Editing a minibinder against a Nonomuraea Lon protease-like protein

The starting design, an 87-residue minibinder, lays its first strand alongside a strand of the target, a Lon protease-like protein from Nonomuraea, and rests two helices on the neighbouring surface.

Target: MVSWVFAAERSSVDGARHATRDRLARWGLHHRIAAAESLVGELVEAAVGTCDRFRLTLTTEDGLLRGEVERLDPVPSRPDRRAHHLLARLACCWGDAATPEGAADWFELPASGSIHA

Starting design: SKEGRHFSKKFLRALIGSKGADELKIKIAEKILESVDDEEYRRLREEFRRLKEEVERAKSEEEREEKKEKLVDFAIMLLLLYVEENQ

Modelled complex:
């Protein structure tokens, strides 16, 4: 499990994508880098302008890679059409959750290459 | 406390058809049971928990493997049920 806090600015989209790519490479999840970067980029873009900061969390557990983008202020969120579209195309599971600090959007991908969709 | 959760049917079909990934099948079935607030799934959730307990209580590797096969078969049935009902 690893997490980062970013300012919710357009420039942070590339930073979040880079952190995702670098971490997945270190975890040996090369087959998932492209999908994870794209999904992180979409979730972070949706967060820009709806909060001051966001927390990106990457977790591997039980054969799943989970990416989560948490908005760190209680700001009402409206699902972005773009975010929903990409989630349904790339993720095996996805959703949203209320958290103690705010609201989060998340995705999951298989953590091994044994399942090919 | 109920979270919004969605599952890719494409992924579920690929998982059902795979020869391995037994632990992932069990995990995804568990997530489905946790995300559906349907009376039918409530009873299935109870049975799933019972089967998991049988695996945990196994006293030999042979017994554990036998009980795990039953749990995996149940998980596959749940995945199929979910995919067919949510077409």

Binder Gly4, His6 and Ser8 make backbone hydrogen bonds to target Asp96, Trp94 and Cys92. The binder's first helix meets target Pro110 and Ile115, and its second covers target Leu64. Every structure and every effect on binding here is a computational prediction, not a measurement.

Round 1. F7L and K10Y change the binder's strand residue Phe7, which rests on target Cys93, and its first-helix Lys10, which touches target Ala117. The result is probably a far worse binder. No reliable pose emerges, so the damage cannot be traced to either edit.

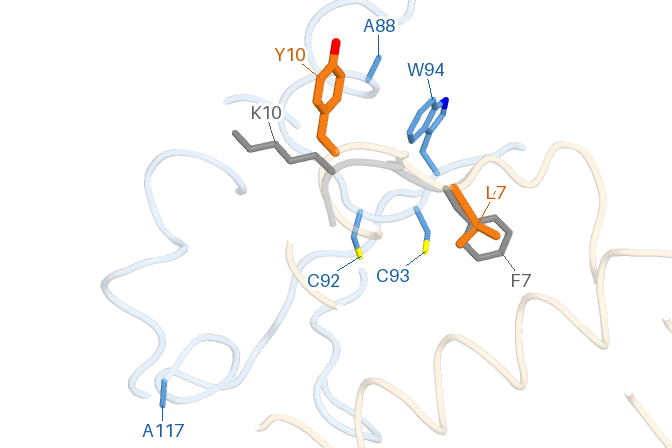
F7L and K10Y near target Cys93 and Ala117, with old side chains gray, new ones orange and target residues blue. Throughout, dashed lines are the polar contacts of just the one model drawn; the description keeps to bonds found in a majority of the models.

Round 2. A21I enlarges a binder loop residue touching target Ile115, while I28E replaces a second-helix isoleucine lying against target Leu64. Together they sharply reduce predicted binding. The complex has no dependable pose, though a carboxylate would plausibly sit badly against leucine.

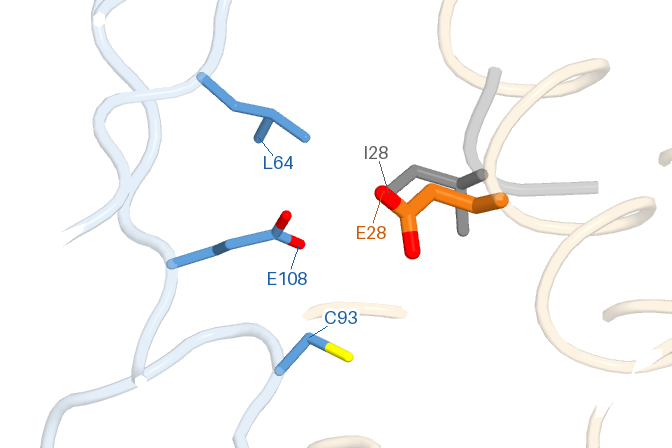
I28E with target Leu64, Cys93 and Glu108.

Round 3. F11Y adds a hydroxyl to the binder's first-helix ring, nestled against target Cys92, Pro110 and Ile115, and A21L changes the alanine beside that isoleucine. Computed binding is weaker than the current lead's. Tyr11 gives up target Ile115 for Ala91 and Ala117, and Leu21 only grazes Ile115, so poorer coverage there may contribute.

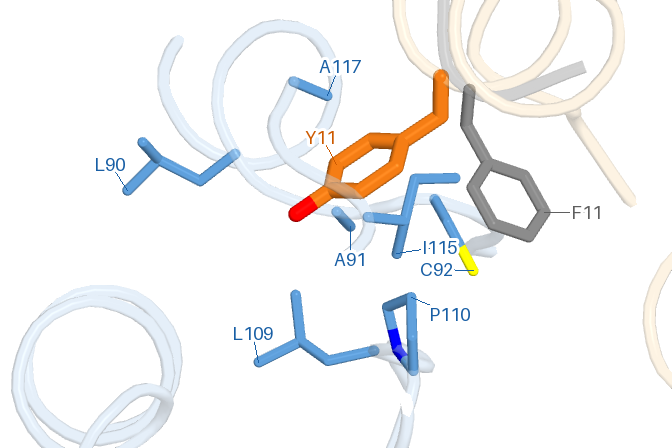
F11Y with target Ala91, Cys92, Pro110, Ile115 and Ala117.

Round 4. F7L again replaces the ring on target Cys93, now with K27N, which removes a second-helix lysine salt-bridged to target Asp62. The variant shows a predicted loss of affinity. Leu7 still meets the cysteine, Asn27 keeps only a hydrogen bond to the aspartate's backbone, and binder Glu3 leaves target Ala97. Either the smaller side chain or the missing charge could be responsible.

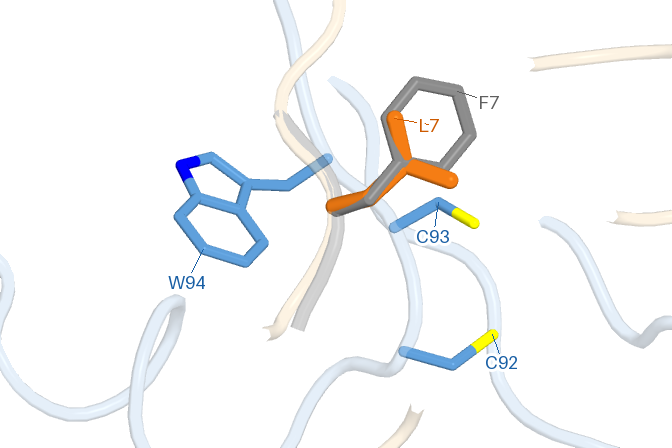
F7L with target Cys92, Cys93 and Trp94.

Round 5. R5V replaces a strand arginine that lies on target Trp106 and pairs with target Glu108, close to the target's Arg66. K27R changes the partner of target Asp62. The pair is a predicted improvement and enters the current lead. Val5 keeps the tryptophan contact with a strand-friendly side chain, and Arg27 keeps the salt bridge. Relief of repulsion may help, although binder Lys31 now approaches target Arg66.

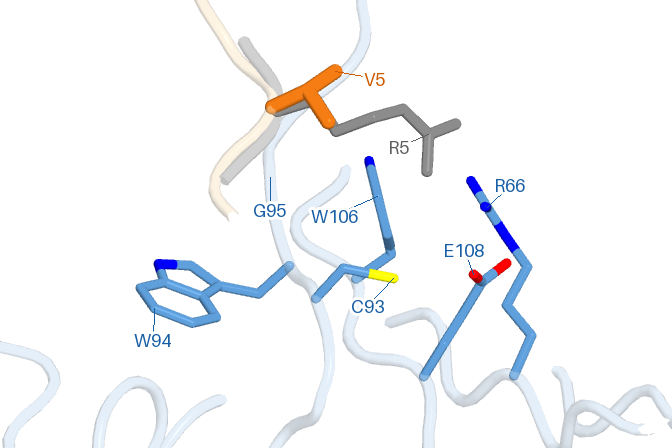
R5V with target Arg66, Trp106 and Glu108.

Round 6. F7N and F11I replace the binder's rings on target Cys93 and on target Cys92, Pro110 and Ile115. This is probably a much poorer binder. No convincing pose remains, perhaps because two broad nonpolar surfaces shrink at once.

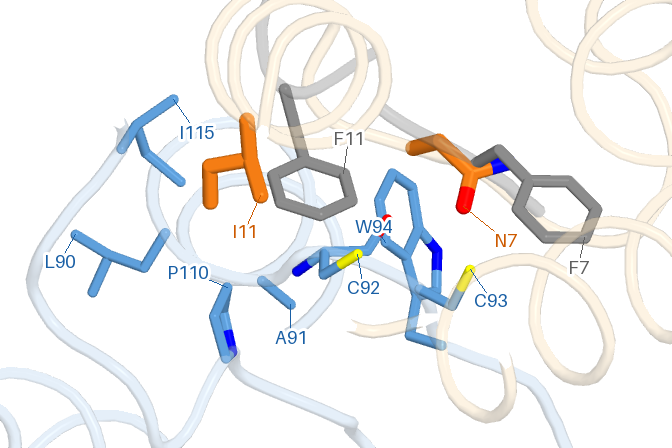
F7N and F11I with target Cys92, Cys93, Pro110 and Ile115.

Round 7. F7K puts a charge where the ring meets target Cys93, and A21L enlarges the alanine that now just brushes target Ser114 and Ile115. These edits greatly reduce modelled binding. The placement becomes uncertain; lysine may be ill suited to a nonpolar contact, but its effect is not isolated.

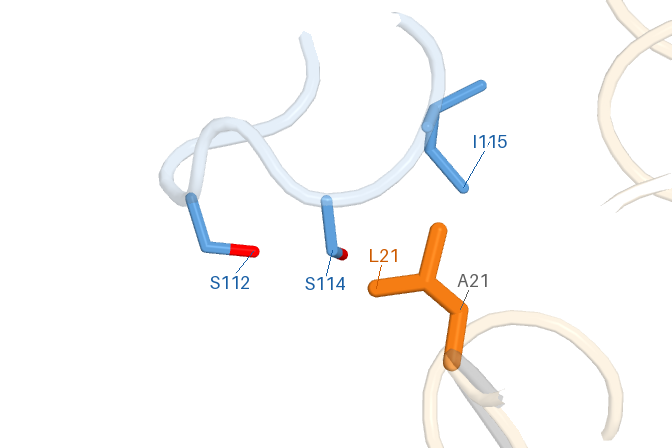
A21L laid onto the earlier design's pose, with target Ser112, Ser114 and Ile115.

Round 8. H6W and S8M alter binder residues that touch target Trp94 and Cys92, respectively, and hydrogen-bond to their backbones. Predicted binding is far weaker than the current lead's. There is no trustworthy pose to inspect, but extra bulk could hinder the close approach that strand pairing requires.

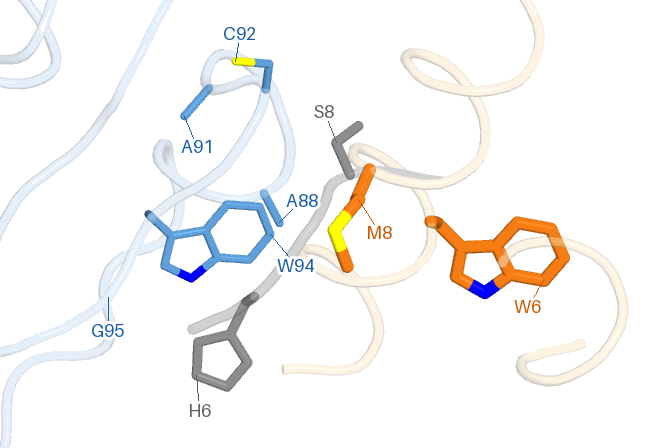
H6W and S8M laid onto the earlier design's pose, with target Ala91, Cys92 and Trp94.

Round 9. F7W enlarges the ring on target Cys93, A21H changes the alanine near target Ser114, and K31E reverses a second-helix charge paired with target Glu108. The computed loss of affinity is large. Trp7 keeps its contact, and His21 hydrogen-bonds to the serine and meets target Ile115. Glu31, however, leaves target Leu64 and faces Glu108, making repulsion a likely contributor.

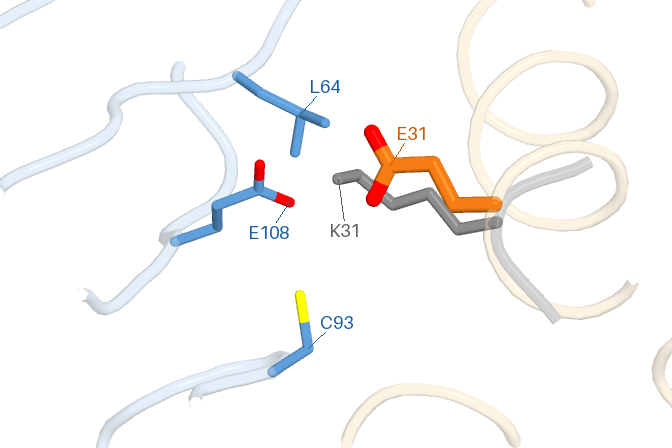
K31E with target Leu64, Cys93 and Glu108.

Round 10. V5T changes the valine on target Trp106, F11Y the ring on target Cys92, Pro110 and Ile115, and L24F a second-helix leucine touching target Leu64 and Ile115. The combination is a predicted step backward. Thr5 holds its contact and both new rings reach more of the target, yet binder Arg27 loses its bridge to target Asp62 and binder Ser8 its packing on target Cys92. Added bulk may displace useful contacts.

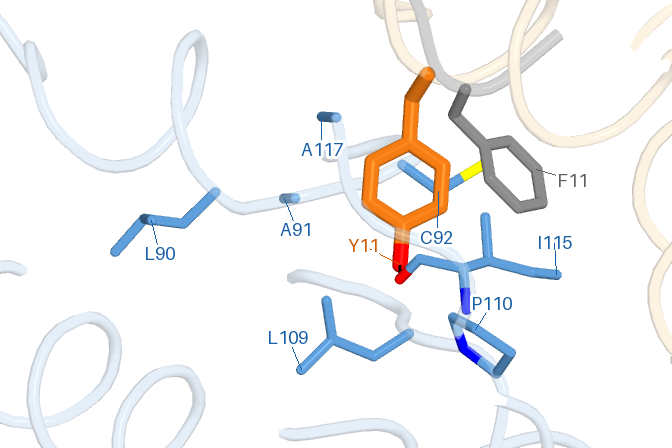
F11Y with target Ala91, Cys92, Pro110, Ile115 and Ala117.

Round 11. A21Q lengthens the alanine skimming target Ser114 and Ile115, and L24M replaces the leucine on target Leu64 and Ile115. This is probably a better binder, and it becomes the current lead. Gln21 hydrogen-bonds to the serine and lies on the isoleucine, while Met24 spans target Gly63, Leu64 and Pro110. Binder Arg27 gains a bridge to target Glu61, though binder Glu23 nears target Asp62. Flexible side chains may suit this partly polar edge.

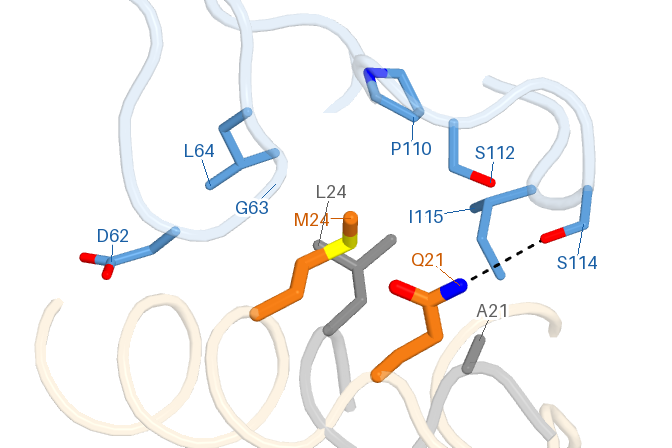
A21Q and L24M with target Gly63, Leu64, Pro110, Ser114 and Ile115.

Round 12. F7H changes the ring on target Cys93, A14Q a first-helix alanine grazing target Ile115 and His116, and I28V the isoleucine on target Leu64. Predicted binding drops steeply. His7 retains its contact and Gln14 hydrogen-bonds to the backbone of target His116, but Val28 hardly reaches the leucine, and binder Arg27 loses its bridges to target Glu61 and Asp62. The second helix may be less well seated.

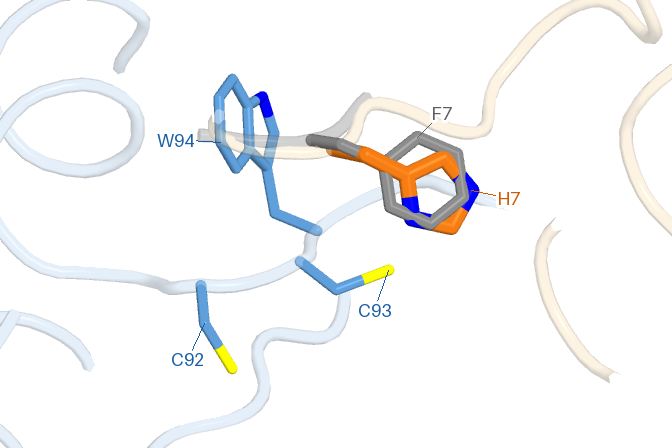
F7H with target Cys92, Cys93 and Trp94.

Round 13. F7H and F11I replace the rings on target Cys93 and Cys92, while K31V removes the lysine that touches target Cys93 and pairs with target Glu108. Modelled binding is much weaker than the current lead's. No pose is credible, and lost aromatic packing cannot be separated from lost charge.

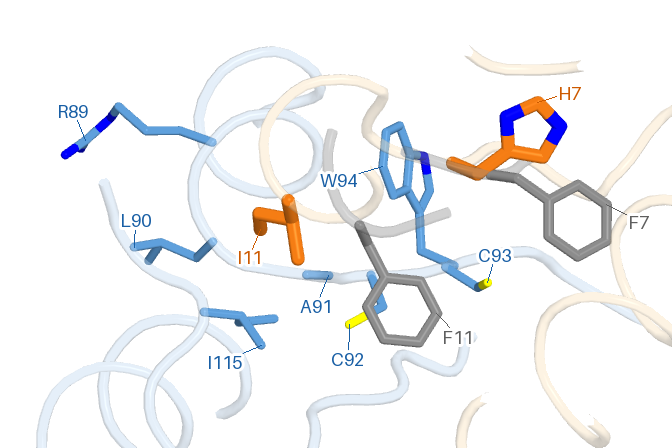
F7H and F11I with target Cys92, Cys93 and Ile115.

Round 14. G4N adds a side chain where the binder's backbone pairs with target Asp96. E23D shortens a second-helix acid beside target Asp62, and L33V changes a leucine with no lasting target contact. The variant shows a predicted gain in affinity, and all three edits carry forward. Asn4 keeps the backbone bond and adds packing and another hydrogen bond to Asp96, a plausible but unisolated benefit. Asp23 stays beside the target's acid, Val33 remains uninvolved, and binder Lys31 reaches target Trp106.

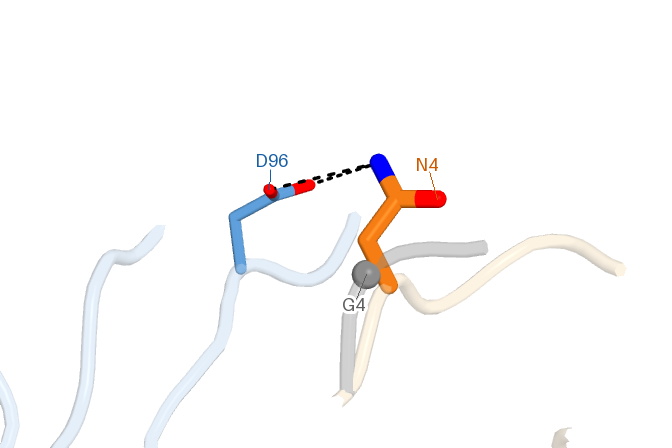
G4N with target Asp96.

Round 15. A14K replaces an alanine brushing target Ile115 and Ala117. K59E, in a binder loop, and I76V, in its fourth helix, change residues without persistent target contacts. The predicted result is neither gain nor loss, so the current lead stays. Lys14 only skims the isoleucine and the other two still make no regular contact, consistent with peripheral positions.

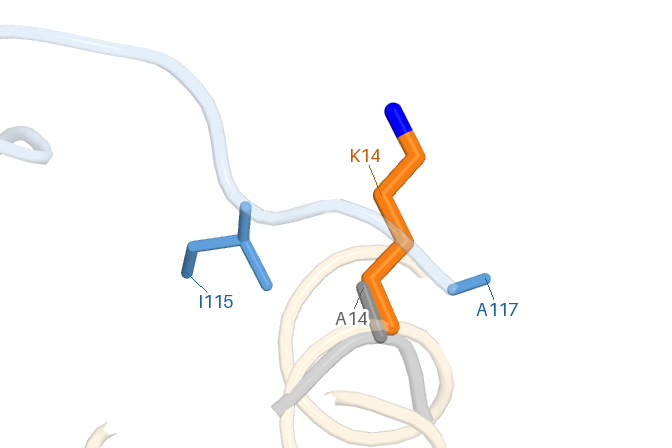
A14K with target Ile115 and Ala117.

Round 16. S8F enlarges the serine on target Cys92, F11V shrinks the ring on target Cys92 and Ile115, and R27N removes the arginine now bridging target Glu61, Asp62 and Glu108. This is probably a far worse binder. Without a reliable pose, crowding, lost packing and lost charge all remain possible causes.

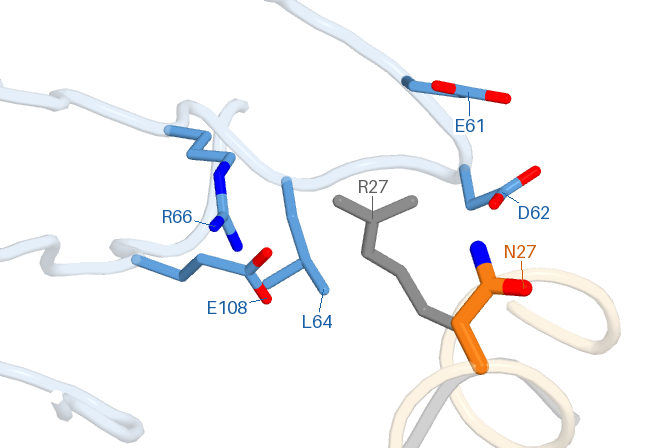
R27N laid onto the earlier design's pose, with target Glu61, Asp62 and Glu108.

The best design is that of round 14, carrying G4N, R5V, A21Q, E23D, L24M, K27R and L33V. Its interface is confidently modelled, and its predicted binding is far better than the starting design's.

Final design: SKENVHFSKKFLRALIGSKGQDDMKIRIAEKIVESVDDEEYRRLREEFRRLKEEVERAKSEEEREEKKEKLVDFAIMLLLLYVEENQ

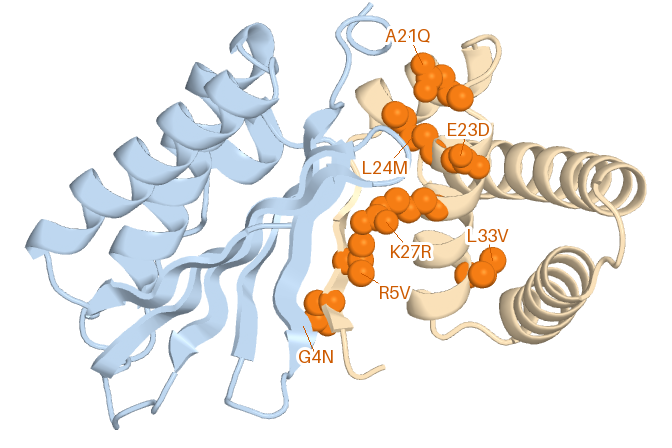
The final complex, with the target pale blue, the binder pale orange and side chains that differ from the start as orange spheres.

The predictions favor a binder strand paired with target Cys92, Trp94 and Asp96, with a small Ser8, His6 on the tryptophan, a hydrogen-bonding Asn4 and a nonpolar Val5 against target Trp106. They favor phenylalanine at binder positions 7 and 11, covering target Cys93, Cys92 and Ile115. Every variant replacing either ring fared worse, though always alongside other edits.

Beyond the strand, they favor a polar Gln21 reaching target Ser114, nonpolar Met24 and Ile28 over target Leu64, and positive Arg27 and Lys31 facing the target's acidic Glu61, Asp62 and Glu108. With the same caution about combined edits, they argue against bulk at binder positions 6 and 8, a ring at 24, a shorter or acidic residue at 28, and loss of positive charge at 27 or 31.